Editing a minibinder against ribosomal protein uS7

The target is small ribosomal subunit protein uS7 from Campylobacter hominis.

Target sequence: MRRRKALVREVLPDPIYGNKVITKFINSLMYDGKKSIATKIMYGAINLIDQKGGEKKGIEVFNDAIENVKPVLEVKSRRVGGATYQVPIEVRPARQQALAIRWIIAFARKRSERTMIEKLAYELLDAANSKGSSFKKKEDTYKMAEANKAFAHYRW

Starting binder: MDDETIDEMVYDLFQFVKAGASDEEIEREIYRLLDRYGVDDPRERRELIKVLRMQRIIFRPFLQ

Structure prediction before any mutation:
């Protein structure tokens, strides 16, 4: 009967910046359980951003990228009276962060740069500047939510 | 089919509509999406076709 909700497990802050979001990002970046590779990619990307000598440090770019990609709205399917509708809903903060991490990783992997370190670094830089595919995913999510909200009048 | 999969199909359709595809091209993409996501049950296919056709109608004027 009772499928327990998964216990909320606090992750440890990362050892370099003391940042729990970095730890969550590394955990999501892992492929085939290979945490050491994911760790090298994460810190390599932050270091690459530092080496580029921009106005912001790599950790600041990372934090800005996450904030810029977090969606406050998404569209979810709901079944009402046997029909399926696309309904805009508000996104809880923990899911906002999870979606931002998921999108940044997915779109970084699709980039054309030679290494995953470069792919992630450039996706983070783009996202921090309100650009790139991750940020566009957030913008498109809002466009879909707004379109469905506007049309909802004619349904009810 | 679970709601997450439906949401993914709708997002894929949105990208296709945003790219400026014609109504005929979008109709074909609806069927390709159903095949890509493995929607084989005839009742489920009919329901999802209705959903995707409605989203095309909703998206098109908004993107113009």
């Amino acid at each position: 009967m009772r499928r327990r909700k998964a216990l909320v497990r606090e992750v440890l802050p990362d050892p370099i910046y003391g940042n729990k979001v970095i730890t969550k990002f590394i955990n999501s970046l892992m492929y085939d359980g290979k945490k050491s590779i994911a760790t090298k990619i994460m810190y390599g990307a932050i270091n690459l951003i530092d080496q580029k000598g921009g106005e912001k440090k790599g950790i600041e770019v990372f934090n800005d990228a996450i904030e810029n990609v977090k969606p406050v709205l998404e569209v979810k399917s709901r079944r009402v009276g046997g029909a399926t509708y696309q309904v805009p809903i508000e996104v809880r903060p923990a899911r906002q962060q999870a979606l931002a991490i998921r999108w940044i990783i997915a779109f970084a992997r699709k980039r054309s740069e030679r290494t995953m370190i470069e792919k992630l670094a450039y996706e983070l830089l783009d996202a921090a500047n309100s650009k790139g595919s991750s940020f566009k995913k957030k913008e498109d999510t809002y466009k879909m939510a707004e379109a469905n909200k506007a049309f909802a009048h004619y349904r009810w | 089919m679970d709601d997450e999969t439906i949401d993914e199909m709708v997002y894929d359709l949105f990208q296709f509509v945003k790219a400026g595809a014609s109504d005929e091209e979008i109709e074909r993409e609806i069927y390709r999406l159903l095949d890509r996501y493995g929607v084989d049950d005839p009742r489920e296919r009919r329901e999802l076709i209705k959903v995707l056709r409605m989203q095309r109608i909703i998206f098109r004027p908004f993107l113009q």

All structures and effects on binding here come from a model's view of the interface, computed rather than measured.

Problem: The binder's Phe62 rests against target Lys143, Glu146 and Ala147, while its Lys50 has no lasting target contact. What does Lys50→Val + Phe62→Tyr do?

Solution: The variant underperforms the starting design in silico and is dropped. Tyr62 meets the same three residues and Val50 finds no partner, so the contacts do not explain the decline.

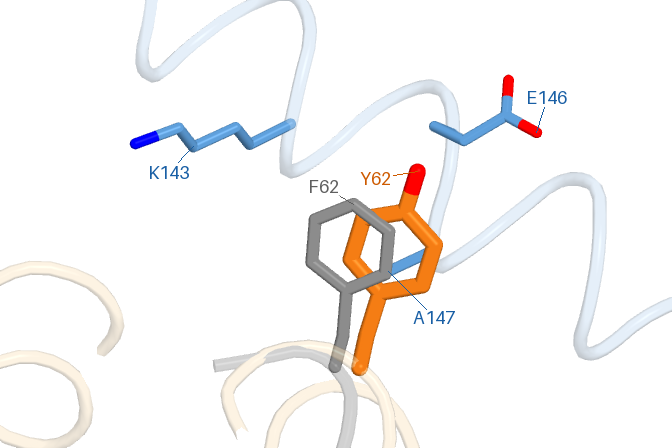
Phe62→Tyr, with the old side chain in gray, the new one in orange, and target Lys143, Glu146 and Ala147 in blue. Here and below, any dashes link polar atoms that lie close in one sampled model; some don't hold up in repeat predictions, and the text doesn't count them.

Problem: In the binder's first helix, Asp7 hydrogen-bonds to target Ser77 and Gln86. In its third, Val51 touches target Thr84, and Phe62 lies against a target helix. How does Asp7→Gln + Val51→Leu + Phe62→Tyr fare?

Solution: It is predicted to strengthen binding greatly and becomes the best design so far. Gln7 bonds to the same residues and also reaches target Val75, Leu51 adds target Tyr85, and Tyr62 keeps only target Lys143. The binder's Asp3 gains hydrogen bonds to target Ser77. Longer side chains may fit the target's strands better, though no edit can be credited separately.

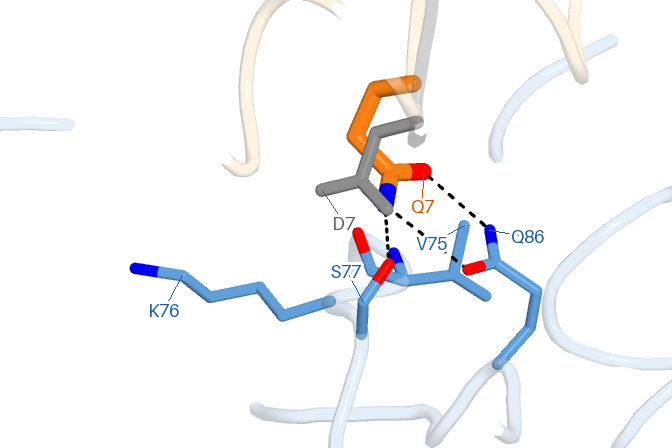
Asp7→Gln beside target Val75, Lys76, Ser77 and Gln86.

Problem: The binder's Gln55 leans on target Gln86 and hydrogen-bonds to Asn148, while its Phe59 covers target Met144 and Ala147. What comes of Gln55→Trp + Phe59→Thr?

Solution: This variant is far inferior by the score. Trp55 contacts target Met144 instead of the old partners, and Thr59 only grazes Ala147. Losing a hydrogen bond and hydrophobic cover together is a plausible cause.

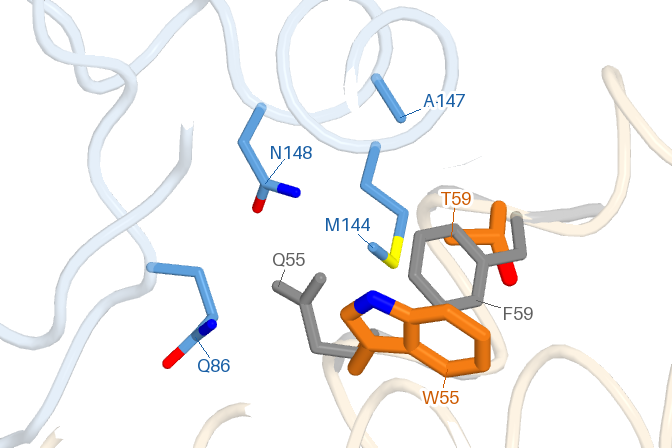
Gln55→Trp + Phe59→Thr with target Gln86, Met144, Ala147 and Asn148.

Problem: The binder's Ile6 touches target Ser77, and its Gln55 spans target Gln86 and Asn148. What happens with Ile6→Val + Gln55→Tyr?

Solution: The pair is predicted to destabilize the complex severely. No reliable binding arrangement emerges, so there are no new contacts to read. A rigid ring may suit position 55 poorly, but the edits are not separated.

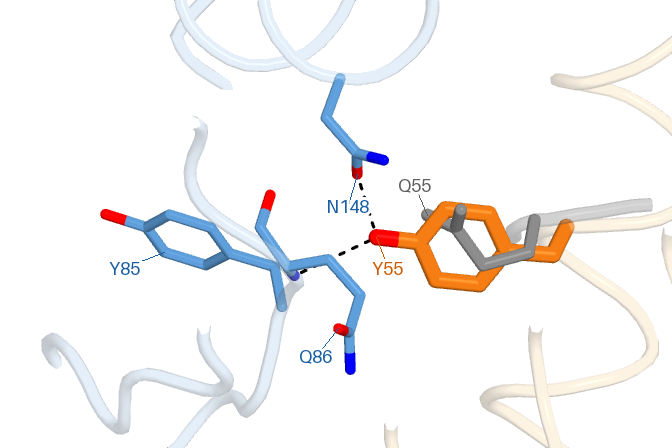
Gln55→Tyr with target Tyr85, Gln86 and Asn148.

Problem: The binder's Leu51 sits against target Thr84 and Tyr85, and its Tyr62 against target Lys143. What is the effect of Leu51→His + Tyr62→Asp?

Solution: The edits are predicted to weaken binding. His51 keeps its neighbors and adds hydrogen bonds to target Gln86 and the Thr84 backbone, but Asp62 makes no consistent contact, and the binder's Met54 leaves target Phe151. The new bonds apparently do not repay the lost packing.

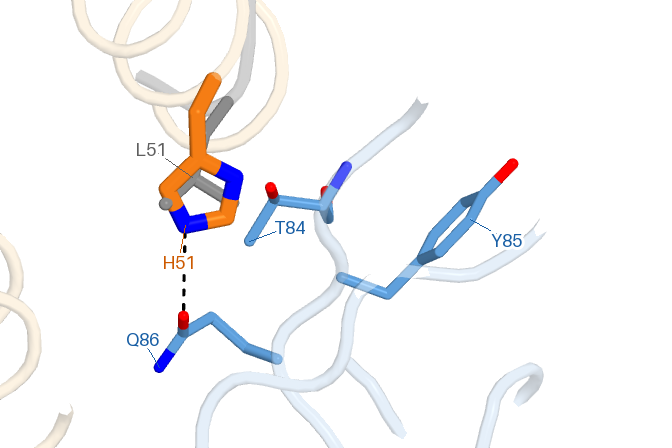
Leu51→His beside target Thr84, Tyr85 and Gln86.

Problem: The binder's Gln7 engages target Val75, Ser77 and Gln86, its Phe14 lies on target Asp140, Lys143 and Met144, and its Glu47 forms a salt bridge with target Arg79. How does Gln7→Asp + Phe14→Tyr + Glu47→Asn compare?

Solution: It underperforms the best design so far in silico. Tyr14 keeps the same partners, but Asp7 only brushes target Val75 and Gln86, and Asn47 scarcely reaches Arg79. The binder's Asp3 also loses its bonds to target Ser77. The shorter side chains probably loosen the hold on the strands, although the added hydroxyl could matter too.

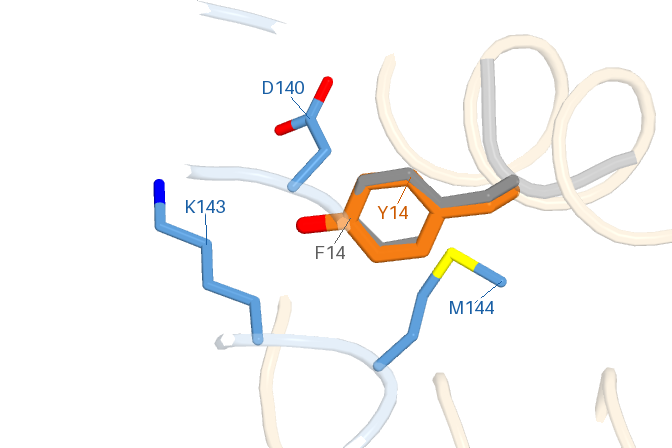
Phe14→Tyr against target Asp140, Lys143 and Met144.

Problem: The binder's Phe14 ring spans target Asp140, Lys143 and Met144. What does Phe14→Leu do alone?

Solution: This single edit is predicted to be very harmful. Leu14 retains target Asp140 and Met144 but loses Lys143, and the binder's Gln7 trades its hydrogen bonds to target Ser77 and Gln86 for the Val75 backbone. Hydrophobicity alone seems insufficient here, since a broad, flat ring can cover both the methionine and the lysine's hydrocarbon stem.

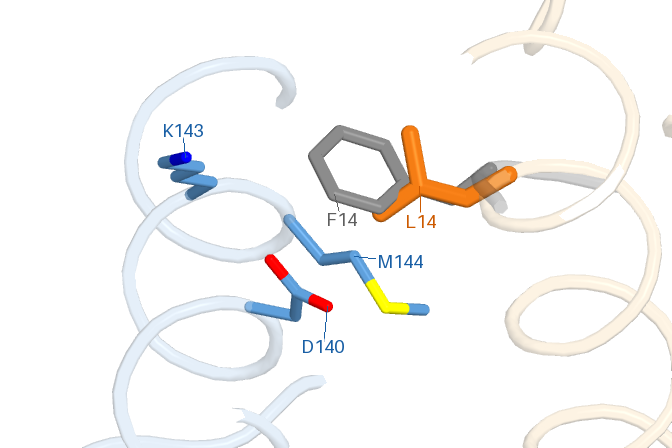
Phe14→Leu with target Asp140, Lys143 and Met144.

Problem: The binder's Phe14 and Phe59 converge on target Met144 from different helices. What follows from Phe14→Val + Phe59→Ile?

Solution: By the score, the variant is far inferior. Val14 hardly meets target Met144, Ile59 settles on Lys143 and Met144, and the binder's Tyr11 stops packing against target Asp140 and Met144. The smaller, branched side chains likely cannot fill the space the rings leave.

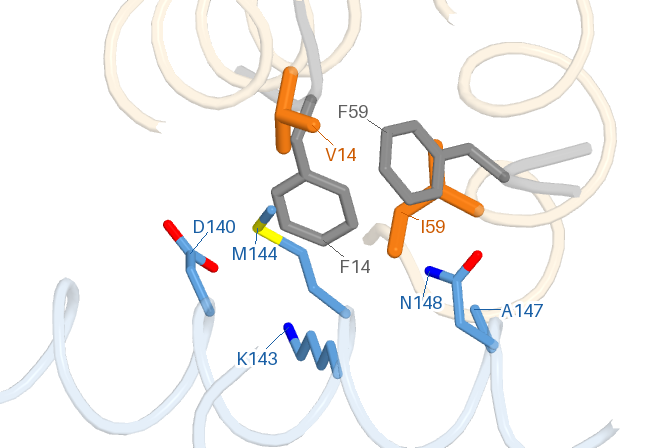
Phe14→Val + Phe59→Ile with target Asp140, Lys143, Met144, Ala147 and Asn148.

Problem: The binder's Leu51 contacts target Thr84 and Tyr85, and its Ile58 contacts target Ala147 and Phe151. Where does Leu51→Thr + Ile58→Ser lead?

Solution: Binding is predicted to weaken. Thr51 only skims target Thr84 and Gln86, while Ser58 gives up its packing for a hydrogen bond to target Asn148. Small polar residues seem a poor exchange for hydrophobic bulk beside the target's aromatic rings.

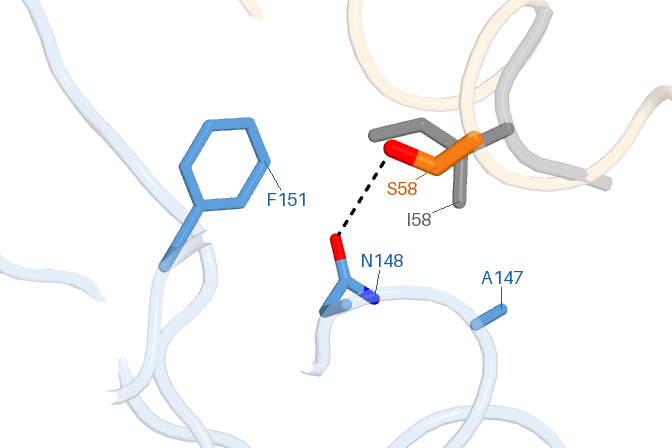
Ile58→Ser near target Ala147, Asn148 and Phe151.

Problem: The binder's Met54 touches target Tyr85 and Phe151, while its Lys50 has no regular partner. What about Lys50→Val + Met54→Gln?

Solution: The variant outperforms the best design so far in silico, and both edits carry forward. Val50 stays off the target, Gln54 keeps only Phe151, and the binder's Gln7 loses its bond to target Ser77. These contacts do not account for the gain.

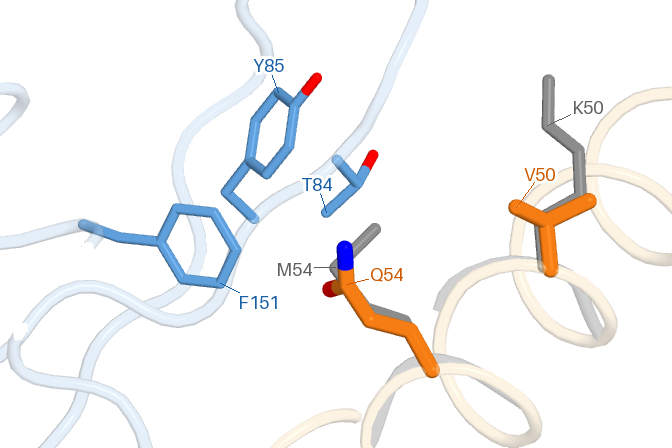
Lys50→Val + Met54→Gln with target Thr84, Tyr85 and Phe151.

Problem: The binder's Glu47 pairs its charge with target Arg79. What does Glu47→Gln change?

Solution: The edit is predicted to be harmless, but brings no clear gain and is not kept. Gln47 hydrogen-bonds to the same arginine, suggesting that a neutral polar partner of similar length can stand in for the salt bridge.

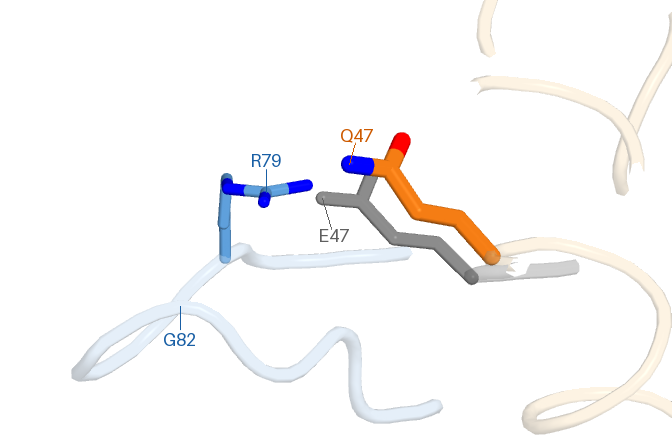
Glu47→Gln beside target Arg79 and Gly82.

Problem: The binder's Gln7 and Gln55 hydrogen-bond to target Gln86 and Asn148 respectively, and its Ile58 meets target Ala147 and Phe151. How does Gln7→Ser + Gln55→Ile + Ile58→Trp turn out?

Solution: It underperforms by a wide margin in silico, and the binder cannot be placed with confidence. Lost hydrogen bonds or crowding by tryptophan could be responsible, but both are guesses.

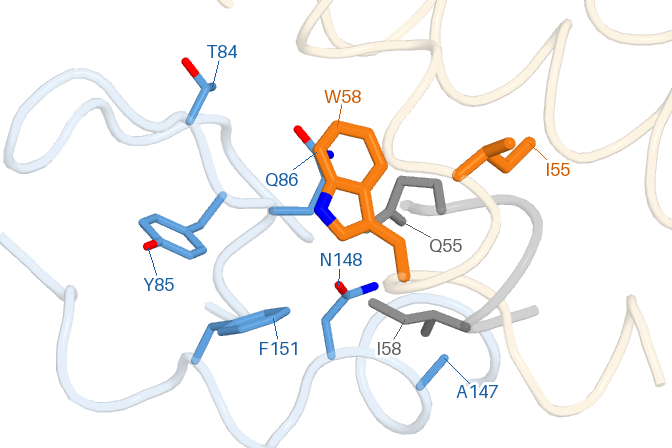
Gln55→Ile + Ile58→Trp with target Thr84, Tyr85, Gln86, Ala147, Asn148 and Phe151.

Problem: Met9, in the binder's first helix, makes no persistent target contact. What does Met9→Ile do?

Solution: It is predicted to be slightly helpful and joins the best design so far. Ile9 has no steady partner on the target either, so the contacts leave this small gain unexplained.

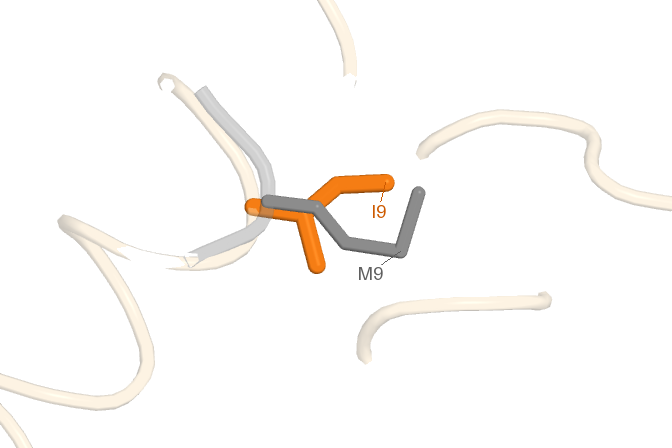
Met9→Ile in the binder.

Problem: The binder's Phe14 still covers target Asp140, Lys143 and Met144. How does Phe14→Val fare by itself?

Solution: The edit is predicted to destabilize the complex sharply, leaving the binder's placement uncertain. As with leucine, the likely cause is the loss of the ring's reach and surface.

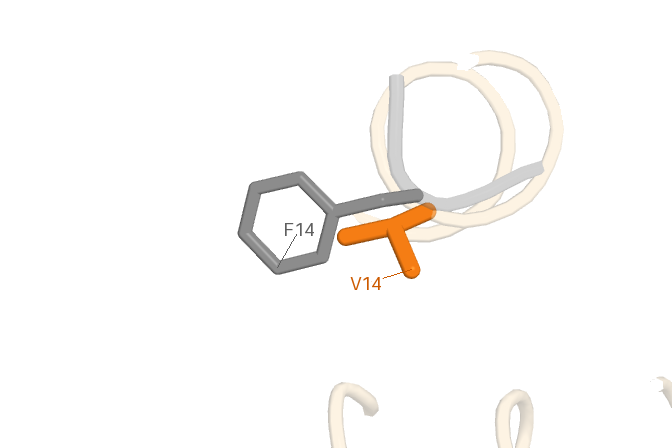
Phe14→Val, with the old binder laid onto the new pose.

Problem: The binder's Gln55 links target Gln86 and Asn148, and its Phe59 rests on target Met144 and Ala147. What results from Gln55→Tyr + Phe59→Trp?

Solution: The pair is predicted to weaken binding greatly, and the model settles on no trustworthy arrangement. Larger rings may overcrowd this area while removing the amide that bonds to target Asn148.

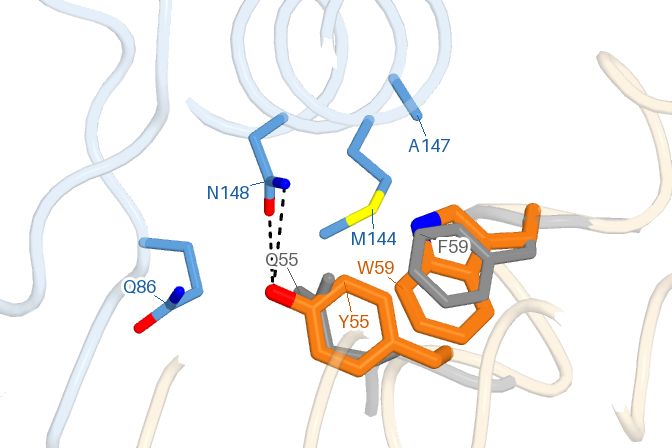
Gln55→Tyr + Phe59→Trp with target Gln86, Met144, Ala147 and Asn148.

Problem: The binder's Tyr11 lies along target Lys137, Asp140 and Met144, hydrogen-bonding to Asp140. Its Gln54 touches target Phe151, and its Tyr62 now touches target Ala147. What does Tyr11→Lys + Gln54→Ile + Tyr62→Lys do?

Solution: The variant is far inferior by the score and is dropped. Its contacts cannot be read reliably. Replacing rings with positive charges near the target's lysines may cost packing and add repulsion, though no edit is isolated.

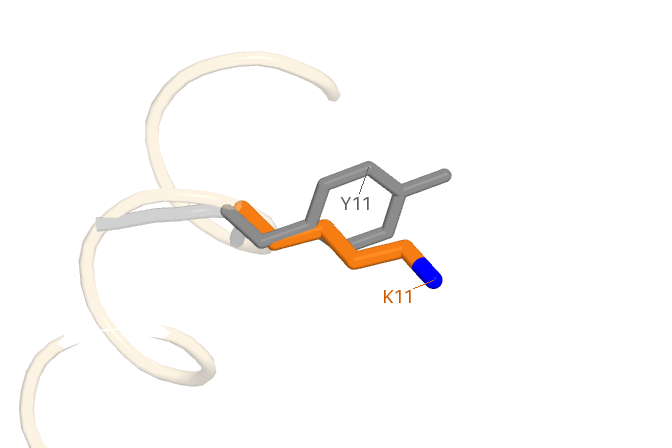
Tyr11→Lys, with the old binder superimposed on the new pose.

The best design overall carries Asp7→Gln + Met9→Ile + Lys50→Val + Val51→Leu + Met54→Gln + Phe62→Tyr. It far outperforms the start in silico, and its interface is predicted with confidence. It includes both edits from the first variant, a hint that an edit's value can depend on its company.

Final binder: MDDETIQEIVYDLFQFVKAGASDEEIEREIYRLLDRYGVDDPRERRELIVLLRQQRIIFRPYLQ

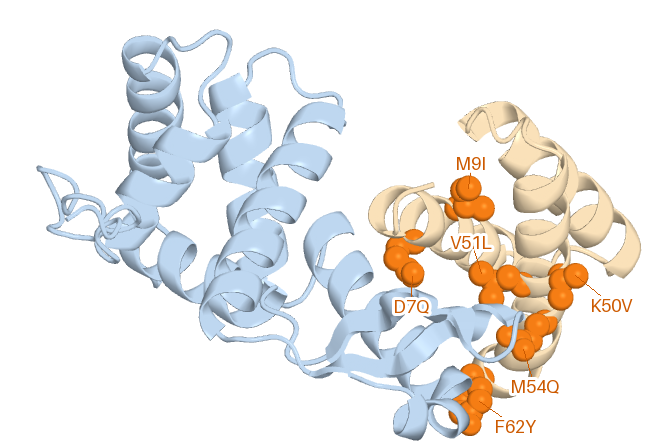
The final complex, with the target in pale blue, the binder in pale orange and side chains that differ from the start as orange spheres.

On the target's helical surface, the predictions favor aromatic cover around Met144, supplied by the binder's Tyr11, Phe14 and Phe59. The evidence is clearest for Phe14, where leucine or valine alone is predicted to be very harmful. Beside these rings, the binder's Gln15 and Lys18 give target Asp140 polar partners, and its hydrophobic Ile58 covers target Ala147 and Phe151.

Along the target's strands, the predictions favor side chains with enough reach: binder Gln7 for target Gln86, binder Leu51 for target Thr84 and Tyr85, and glutamate or glutamine at binder position 47 for target Arg79. The binder's Gln55 joins the two surfaces, and every variant replacing it falls far behind, though always alongside other edits. The modelled results argue against shrinking the central rings, putting bulky or hydrophobic residues at position 55, and giving up packing just to add a hydrogen bond.